# Reshaping a nanobody against a bacterial DUF4440 protein

An arginine stood on a loop of the target, a bacterial DUF4440 domain-containing protein, offering both a positive charge and a long stalk to pack against. Nearby lay nonpolar strand residues and loops bearing serine and aspartate. The binder was a nanobody. Every structure and outcome described here came from prediction, with no binding measured.

Target sequence: MKPAASPEDLHKLFVEALNLGDVDALVALYAFDGFLMARSGPARGIRAIRKALSEYVAMKPTIQLTTRRVVQAGDTALLLADWRFHGTTSDGGNVSTSGTSIEVARRQPDGSWCYLIDLPNGLD

Starting nanobody: EVQLQESGGGLVQAGGSLRLSCAASGRTSSLAAMGWFRQAPGKEREFVAEIILRSGNAYYADSVKGRFTISRDNAKNTVYLQMNSLKPEDTAVYYCAAPRKILAPFKYWGQGTQVTVSS

Modelled complex:
Amino acid sequence: MKPAASPEDLHKLFVEALNLGDVDALVALYAFDGFLMARSGPARGIRAIRKALSEYVAMKPTIQLTTRRVVQAGDTALLLADWRFHGTTSDGGNVSTSGTSIEVARRQPDGSWCYLIDLPNGLD
Amino acid sequence: EVQLQESGGGLVQAGGSLRLSCAASGRTSSLAAMGWFRQAPGKEREFVAEIILRSGNAYYADSVKGRFTISRDNAKNTVYLQMNSLKPEDTAVYYCAAPRKILAPFKYWGQGTQVTVSS
């Protein structure tokens, strides 16, 4: 997985990694001290974030995502996106849903970007 | 507003079975899914199962696949968790939960019902 050269690259890399089911690539997009609001509640740090992302990957997902806004202030950026998710239930049924995500990204010392805060369902 | 009420918890012998129920009340027409979590003493709350109310399709945690079955009765706004082949590690408080929409974070929570599996 290539590092994110800009805040909006995080969305592209996330879509690519999720659609490939690549949990290691997904986790690599998050800061070591990152936060993900998972379905079951807050996931803080890489171990909890990996667990939450693995649950999404288990659904054999496909996501389409449109970046709606990026607001950068120095080494911090706010990102908003609309997304549509398709997955498979345990019994082989199809499920689809959509939402709006809100993320805070942080520029790392090497110049690449990572998610510091990820709210996949925004204010929901 | 949606309210969730669990029932059916209790003490059961390892290898036994138990059926939990969760009745939804209030603005239930907006519910698309309902599910179950559990929390053992000293552990984090973990996902158990979820059912899509319209289709009946379900998701299960790996630890309960093949042993637990979630089902629904939409006429009664109720979901069930049939727990078979129970093990001592299934001992937990079981919570009914529902998201505001499919695959969103779980927003509505019941008070929980205790399940104890003795060896």
């Amino acid at each position: 997985m290539k590092p994110a050269a800009s805040p909006e690259d995080l969305h592209k890399l996330f879509v690519e990694a999720l659609n490939l089911g690549d949990v290691d690539a997904l986790v690599a997009l998050y800061a070591f001290d990152g936060f993900l609001m998972a379905r079951s509640g807050p996931a803080r740090g890489i171990r909890a974030i990996r667990k939450a992302l693995s649950e999404y990957v288990a659904m054999k997902p496909t996501i389409q995502l449109t970046t709606r806004r990026v607001v950068q202030a120095g080494d911090t950026a706010l990102l908003l996106a609309d997304w549509r998710f398709h997955g498979t239930t345990s019994d082989g049924g199809n499920v689809s849903t959509s939402g709006t995500s809100i993320e805070v990204a942080r520029r790392q010392p090497d110049g690449s970007w990572c998610y510091l805060i990820d709210l996949p369902n925004g204010l929901d | 507003e949606v309210q969730l009420q669990e029932s059916g918890g209790g003490l059961v012998q390892a290898g036994g079975s138990l059926r939990l129920s969760c009745a939804a009340s209030g603005r239930t027409s907006s519910l698309a899914a309902m599910g179950w979590f559990r929390q053992a003493p000293g552990k984090e709350r973990e996902f158990v199962a979820e059912i899509i109310l319209r289709s009946g399709n379900a998701y299960y945690a790996d630890s309960v696949k093949g042993r637990f079955t979630i089902s629904r009765d939409n006429a009664k706004n109720t979901v069930y968790l049939q727990m078979n082949s129970l093990k001592p590690e299934d001992t937990a408080v079981y919570y009914c939960a529902a998201p505001r929409k499919i695959l969103a974070p779980f927003k509505y929570w019941g008070q929980g019902t205790q399940v104890t599996v003795s060896s």

Residues are numbered sequentially along each chain, without an antibody numbering scheme. Changed residues always belong to the binder, and the partners they contact to the target.

At the start, the binder's CDR2 loop lay along the target's Thr89, Ser90 and Asp91, and sent Glu50 into a salt bridge with the target's Arg39. CDR3 held that arginine through backbone hydrogen bonds and reached the neighbouring strands. Each trial altered the best design so far, the current lead.

## Trial 1: valine in place of Gly56, asparagine in place of Phe106

Gly56 in CDR2 grazed the target's Asp91, while Phe106 in CDR3 packed against Arg39 and shared a backbone hydrogen bond with it. The variant was far less likely to bind, by the model, and the starting design stayed. No reliable complex emerged. Valine may have restricted the loop, or asparagine may have covered the arginine poorly.

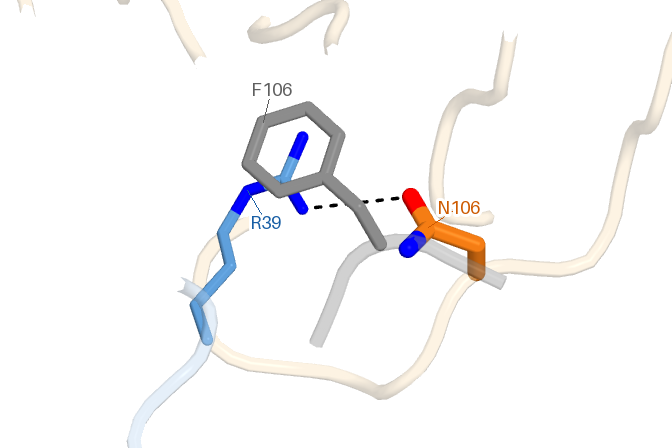
Asparagine in place of Phe106 beside Arg39, with the old side chain gray, the new one orange and target residues blue. Only one of the repeated predictions is pictured each time, with dashes for its possible hydrogen bonds; a bond that most other predictions lack is treated as absent in the text.

## Trial 2: phenylalanine in place of Ala58

Ala58 in CDR2 hydrogen-bonded through its backbone to the target's Ser90 and Asp91. The change was predicted to tighten binding, and the variant became the current lead. Phenylalanine kept both bonds and packed against both residues, while the binder's Asn57 gained a hydrogen bond to Asp91. The ring probably added buried surface that a methyl group could not supply.

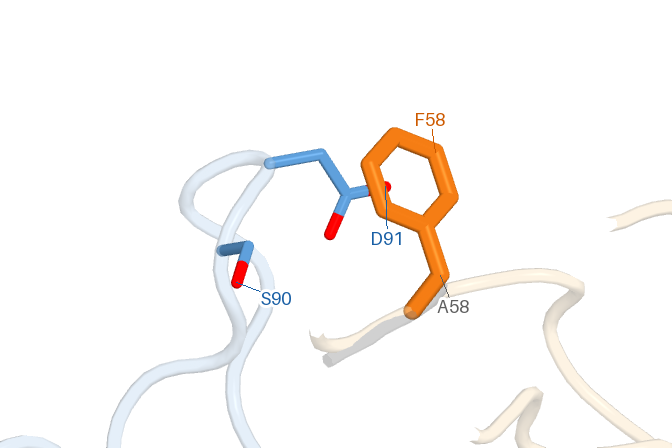
Phenylalanine in place of Ala58, with the target's Ser90 and Asp91.

## Trial 3: threonine in place of Asn57, tyrosine in place of Leu103

Asn57 in CDR2 touched the target's Thr89 and Asp91. Leu103 in CDR3 sat against a largely nonpolar patch of Met59, Phe85, Val95 and Thr97. The pair was far inferior by the score and was discarded. The model could not place the binder confidently; tyrosine may have been too bulky and polar, though threonine could also have been responsible.

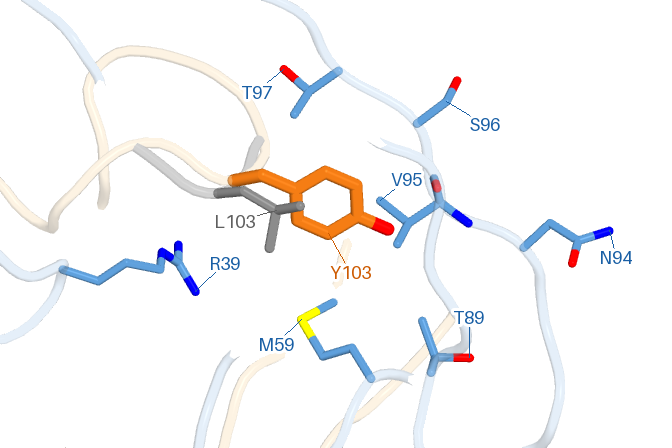
Tyrosine in place of Leu103, overlaid on the earlier pose near the target's Met59, Val95 and Thr97.

## Trial 4: tyrosine in place of Phe58, alanine in place of Lys101

Phe58 covered the target's Ser90 and Asp91, while Lys101 in CDR3 bonded to the Ser98 backbone and formed a salt bridge with Asp124. The predicted effect was strongly negative, and the current lead stood. With no dependable pose, the lost charge pair was a plausible cause, but the added hydroxyl could not be excluded.

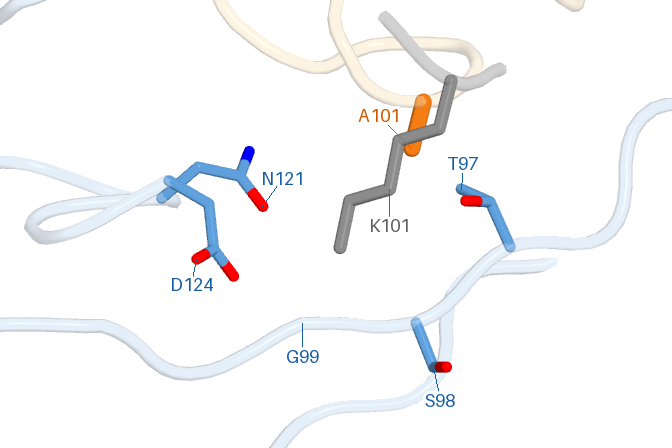
Alanine in place of Lys101, near the target's Ser98 and Asp124.

## Trial 5: methionine in place of Phe106

Phe106 lay against the target's Arg39. The variant was about level by the score and was not adopted. Methionine preserved the packing and backbone bond, suggesting that an aromatic ring was unnecessary here. Elsewhere, the binder's Glu46 gained a salt bridge to Lys51, while its Ile102 and Pro105 lost some packing.

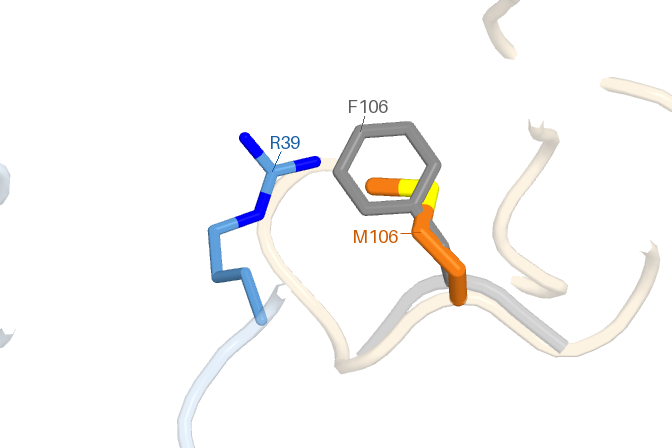
Methionine in place of Phe106, with the target's Arg39.

## Trial 6: glutamate in place of Tyr59, leucine in place of Pro105

Tyr59 in CDR2 rested on the target's Met59 and Thr89, and Pro105 in CDR3 on Arg39 and Asn121. The variant was predicted to bind more weakly and was set aside. Leucine exchanged Asn121 for Met37. Glutamate left Met59 and hydrogen-bonded to Ser90, while the binder's Phe58 and Tyr60 lost their backbone bonds to that serine. The new bonds may have displaced more useful ones.

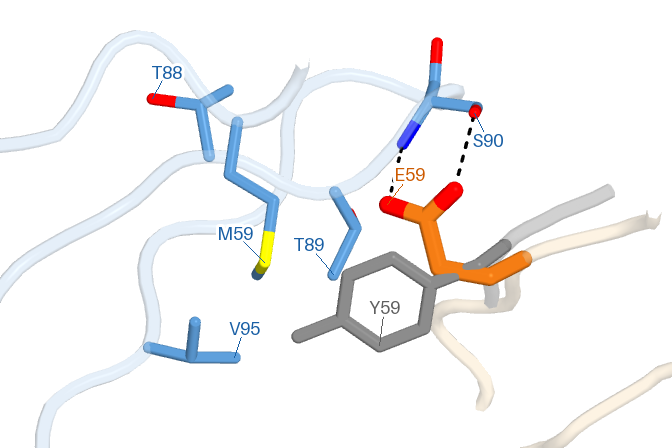
Glutamate in place of Tyr59, near the target's Met59, Thr89 and Ser90.

## Trial 7: lysine in place of Gly56, leucine in place of Phe58

Gly56 scarcely reached the target's Asp91, whereas Phe58 packed against both it and Ser90. The pair was inferior by the score, leaving the current lead unchanged. Lysine formed no salt bridge, and leucine retained only the backbone bond to Ser90. Losing the ring's coverage probably mattered, although the two changes were not separated.

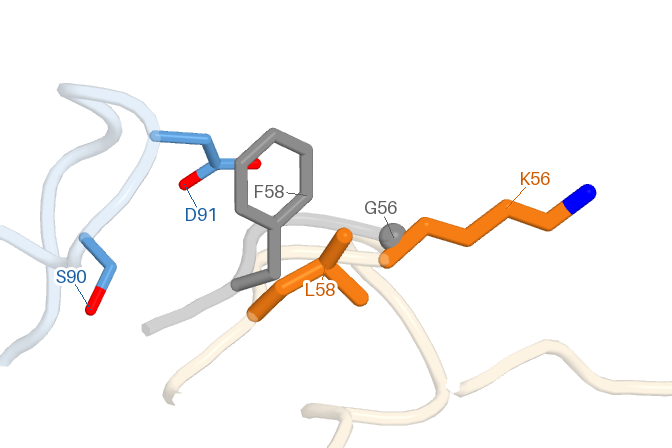
Leucine in place of Phe58 and lysine in place of Gly56, with the target's Ser90 and Asp91.

## Trial 8: serine in place of Asn57, aspartate in place of Leu103

Asn57 hydrogen-bonded to the target's Asp91, and Leu103 occupied the nonpolar patch. Binding became much less likely, by the model, and both changes were dropped. No convincing complex formed. Burying a carboxylate beside Phe85 and Val95 would probably be costly, and shortening Asn57 may have added to the loss.

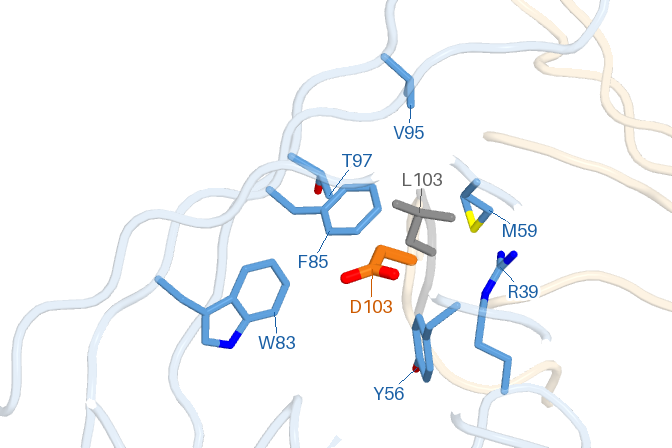
Aspartate in place of Leu103, near the target's Met59, Phe85, Val95 and Thr97.

## Trial 9: threonine in place of Glu50

Glu50 in CDR2 formed the salt bridge with the target's Arg39. This single change was predicted to weaken binding greatly and was not kept. Short, neutral threonine hardly reached the arginine. The binder's Leu103 and Ala104 also lost their backbone bonds to it, and Phe58 its bond to Asp91. The glutamate apparently held Arg39 where CDR3 could grip it.

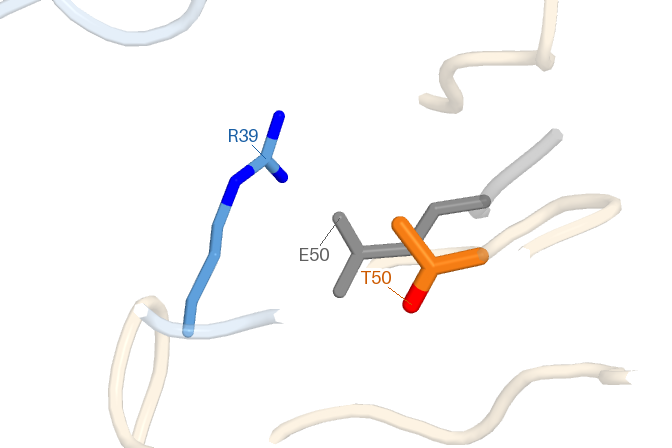
Threonine in place of Glu50, with the target's Arg39.

## Trial 10: arginine in place of Tyr59, histidine in place of Lys101

Tyr59 packed on the target's Met59 and Thr89, and Lys101 paired with Asp124. The variant proved far inferior by the score and was discarded. Its pose was uncertain. Arginine may have brought unwelcome charge to a packing position, while the shorter, mostly neutral histidine probably could not sustain the salt bridge.

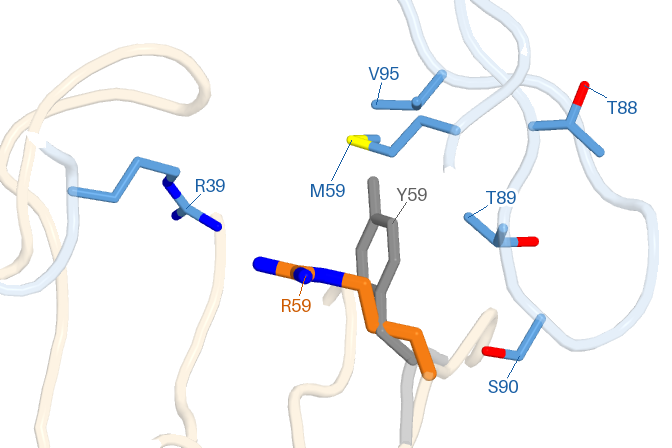
Arginine in place of Tyr59, overlaid on the earlier pose near the target's Arg39, Met59 and Thr89.

## Trial 11: asparagine in place of Ala104, tyrosine in place of Pro105

In CDR3, Ala104 made a backbone bond to the target's Arg39, and Pro105 touched Arg39 and Asn121. The predicted effect was positive, making this the current lead. Asparagine kept the backbone bond, packed on Asn121 and hydrogen-bonded to Asp124. Tyrosine packed against Met37, Asn121 and Asp124 and bonded to the backbone of Asn121 and Gly122. Together, the larger polar side chains seemed to suit the target's C-terminal loop.

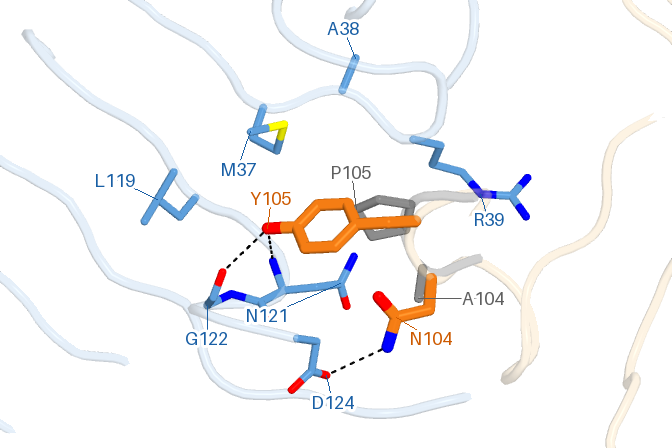
Asparagine in place of Ala104 and tyrosine in place of Pro105, near the target's Met37, Asn121, Gly122 and Asp124.

## Trial 12: serine in place of Pro99, tyrosine in place of Phe106

Pro99 in CDR3 brushed the target's Arg39, against which Phe106 packed. The variant was less likely to bind, by the model, so the current lead remained. Serine made no lasting contact. Tyrosine added a hydrogen bond to Arg39, but the binder's Ile102 and Leu103 lost their backbone bonds to Thr97 and Arg39, respectively. Either change might have shifted the loop.

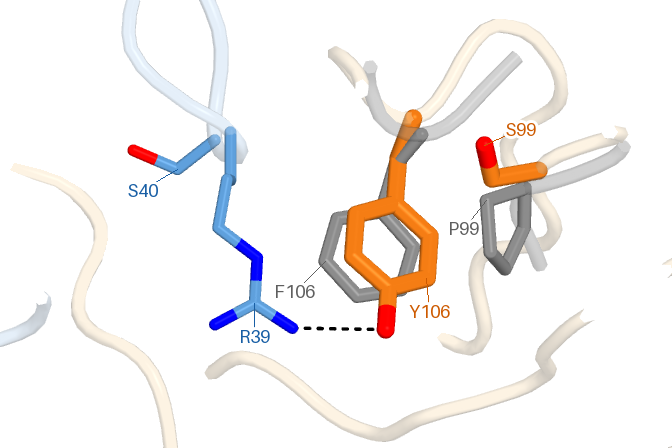
Tyrosine in place of Phe106 and serine in place of Pro99, with the target's Arg39 and Ser40.

## Trial 13: threonine in place of Ile102, glutamine in place of Leu103

Ile102 in CDR3 packed on the target's Thr97 and bonded to it through the backbone, while Leu103 touched Met59, Phe85 and Thr97. The pair had a strongly negative predicted effect and was abandoned. The model settled on no pose, plausibly because two polar side chains now faced a surface better suited to hydrocarbon.

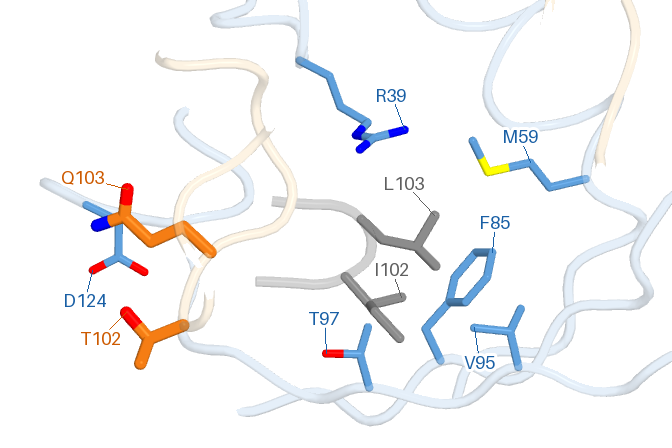
Threonine in place of Ile102 and glutamine in place of Leu103, overlaid on the earlier pose near the target's Met59, Phe85 and Thr97.

## Trial 14: serine in place of Arg54, methionine in place of Tyr59

Arg54 in CDR2 had no persistent partner, whereas Tyr59 now touched the target's Met59, Thr88, Thr89 and Val95. The variant was superior by the score and became the current lead. Serine likewise stayed clear of the target, and methionine kept only Met59 and Thr89. The contacts did not explain the gain, which could have come from either change.

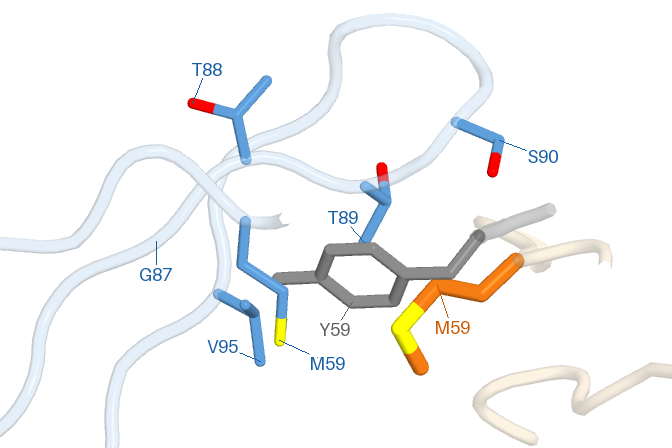
Methionine in place of Tyr59, near the target's Met59, Thr89 and Val95.

## Trial 15: lysine in place of Tyr105

Tyr105 reached the target's Met37, Asn121, Gly122 and Asp124. With lysine, the nanobody was predicted to bind more weakly, so tyrosine stayed. Lysine touched only Met37 and Arg39, forming no salt bridge with Asp124. This suggested that tyrosine's ring and hydrogen bonds suited the C-terminal loop better than a flexible, charged chain.

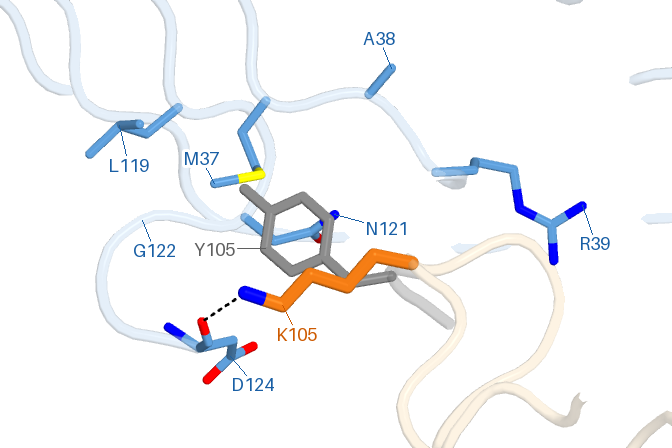
Lysine in place of Tyr105, near the target's Met37, Arg39, Asn121 and Asp124.

## Trial 16: glutamate in place of Leu103, leucine in place of Asn104

Leu103 covered the target's nonpolar patch, and Asn104 hydrogen-bonded to Asn121 and Asp124. The variant was much less likely to bind, by the model, and was dropped. No trustworthy pose resulted. Both positions were probably mismatched, with charge facing a greasy surface and hydrocarbon facing polar partners.

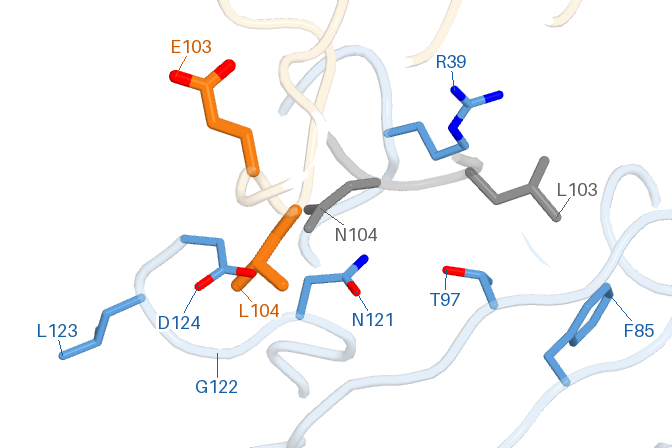
Glutamate in place of Leu103 and leucine in place of Asn104, overlaid on the earlier pose near the target's Phe85, Asn121 and Asp124.

## Trial 17: valine in place of Asn57

Asn57 packed against the target's Thr89 and Asp91. The predicted effect was negative, and asparagine was retained. Valine touched Gly93 instead, and the binder's Phe58 lost its backbone bonds to Ser90 and Asp91. The branched side chain seemed to push the two loops out of alignment.

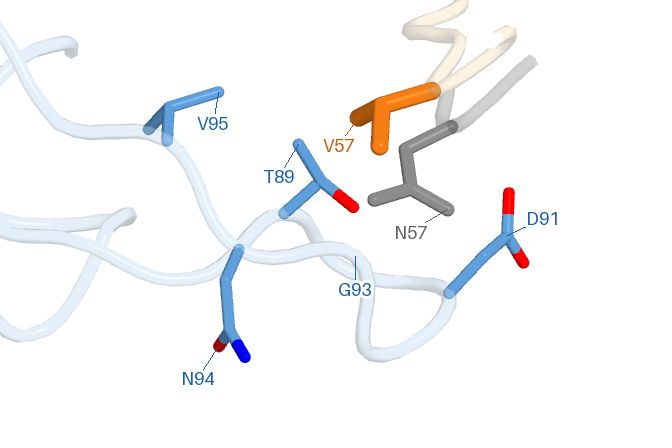
Valine in place of Asn57, near the target's Thr89, Asp91 and Gly93.

## Trial 18: phenylalanine in place of Leu103

Leu103 packed on the target's Met59, Phe85, Val95 and Thr97. The variant was inferior by the score, and the current lead held. Phenylalanine kept the first three contacts and added packing on Arg39, but both it and the binder's Ile102 lost their packing on Thr97. The patch appeared to select for shape as well as nonpolar character.

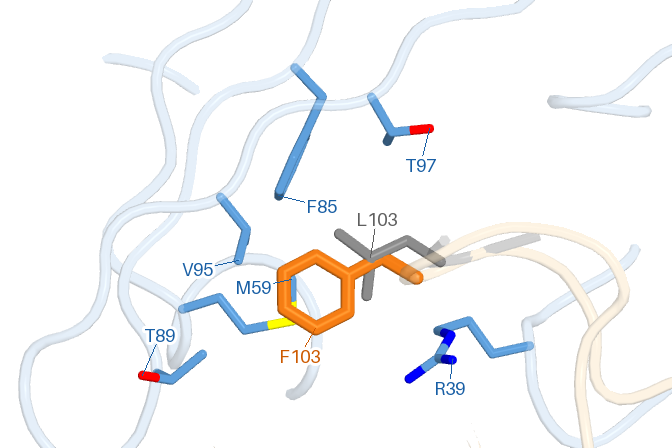
Phenylalanine in place of Leu103, near the target's Arg39, Met59, Phe85, Val95 and Thr97.

## The final design and the target's preferences

The best design came from trial 14 and carried Ser54, Phe58, Met59, Asn104 and Tyr105. It was far superior to the start by the score, with a confidently modelled interface.

Final nanobody: EVQLQESGGGLVQAGGSLRLSCAASGRTSSLAAMGWFRQAPGKEREFVAEIILSSGNFMYADSVKGRFTISRDNAKNTVYLQMNSLKPEDTAVYYCAAPRKILNYFKYWGQGTQVTVSS

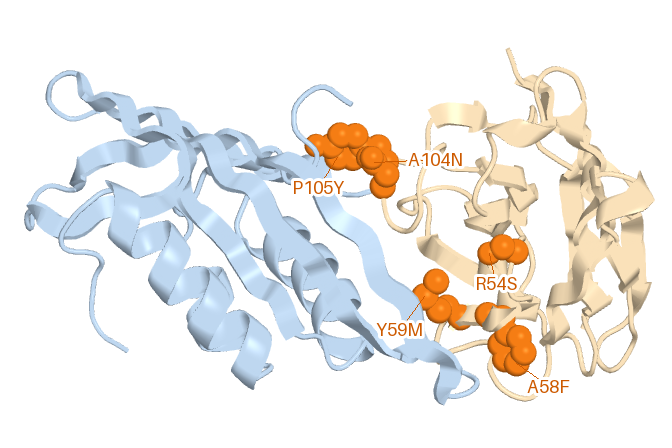
The final complex, with the target pale blue, the binder pale orange and side chains that differ from the start as orange spheres.

The predictions favored an acidic partner for the target's Arg39 at binder position 50, supported by CDR3 backbone bonds and phenylalanine or methionine at 106. The target's nonpolar patch was best served by the binder's Leu103, with Ile102 alongside. Its C-terminal loop suited asparagine at binder position 104 and tyrosine at 105. Along the target's Thr89 to Asp91, the model preferred the binder's Asn57, Phe58 and an uncharged packing residue at 59.

The predictions argued against removing Glu50, enlarging Leu103 or disturbing the backbone bonds to the target's Ser90. Polar residues at binder position 103, charge at 59 and replacement of Lys101 also fared poorly, though only in paired changes. Extra hydrogen bonds brought no predicted benefit when established backbone bonds to the target's Arg39 or Ser90 were lost alongside them.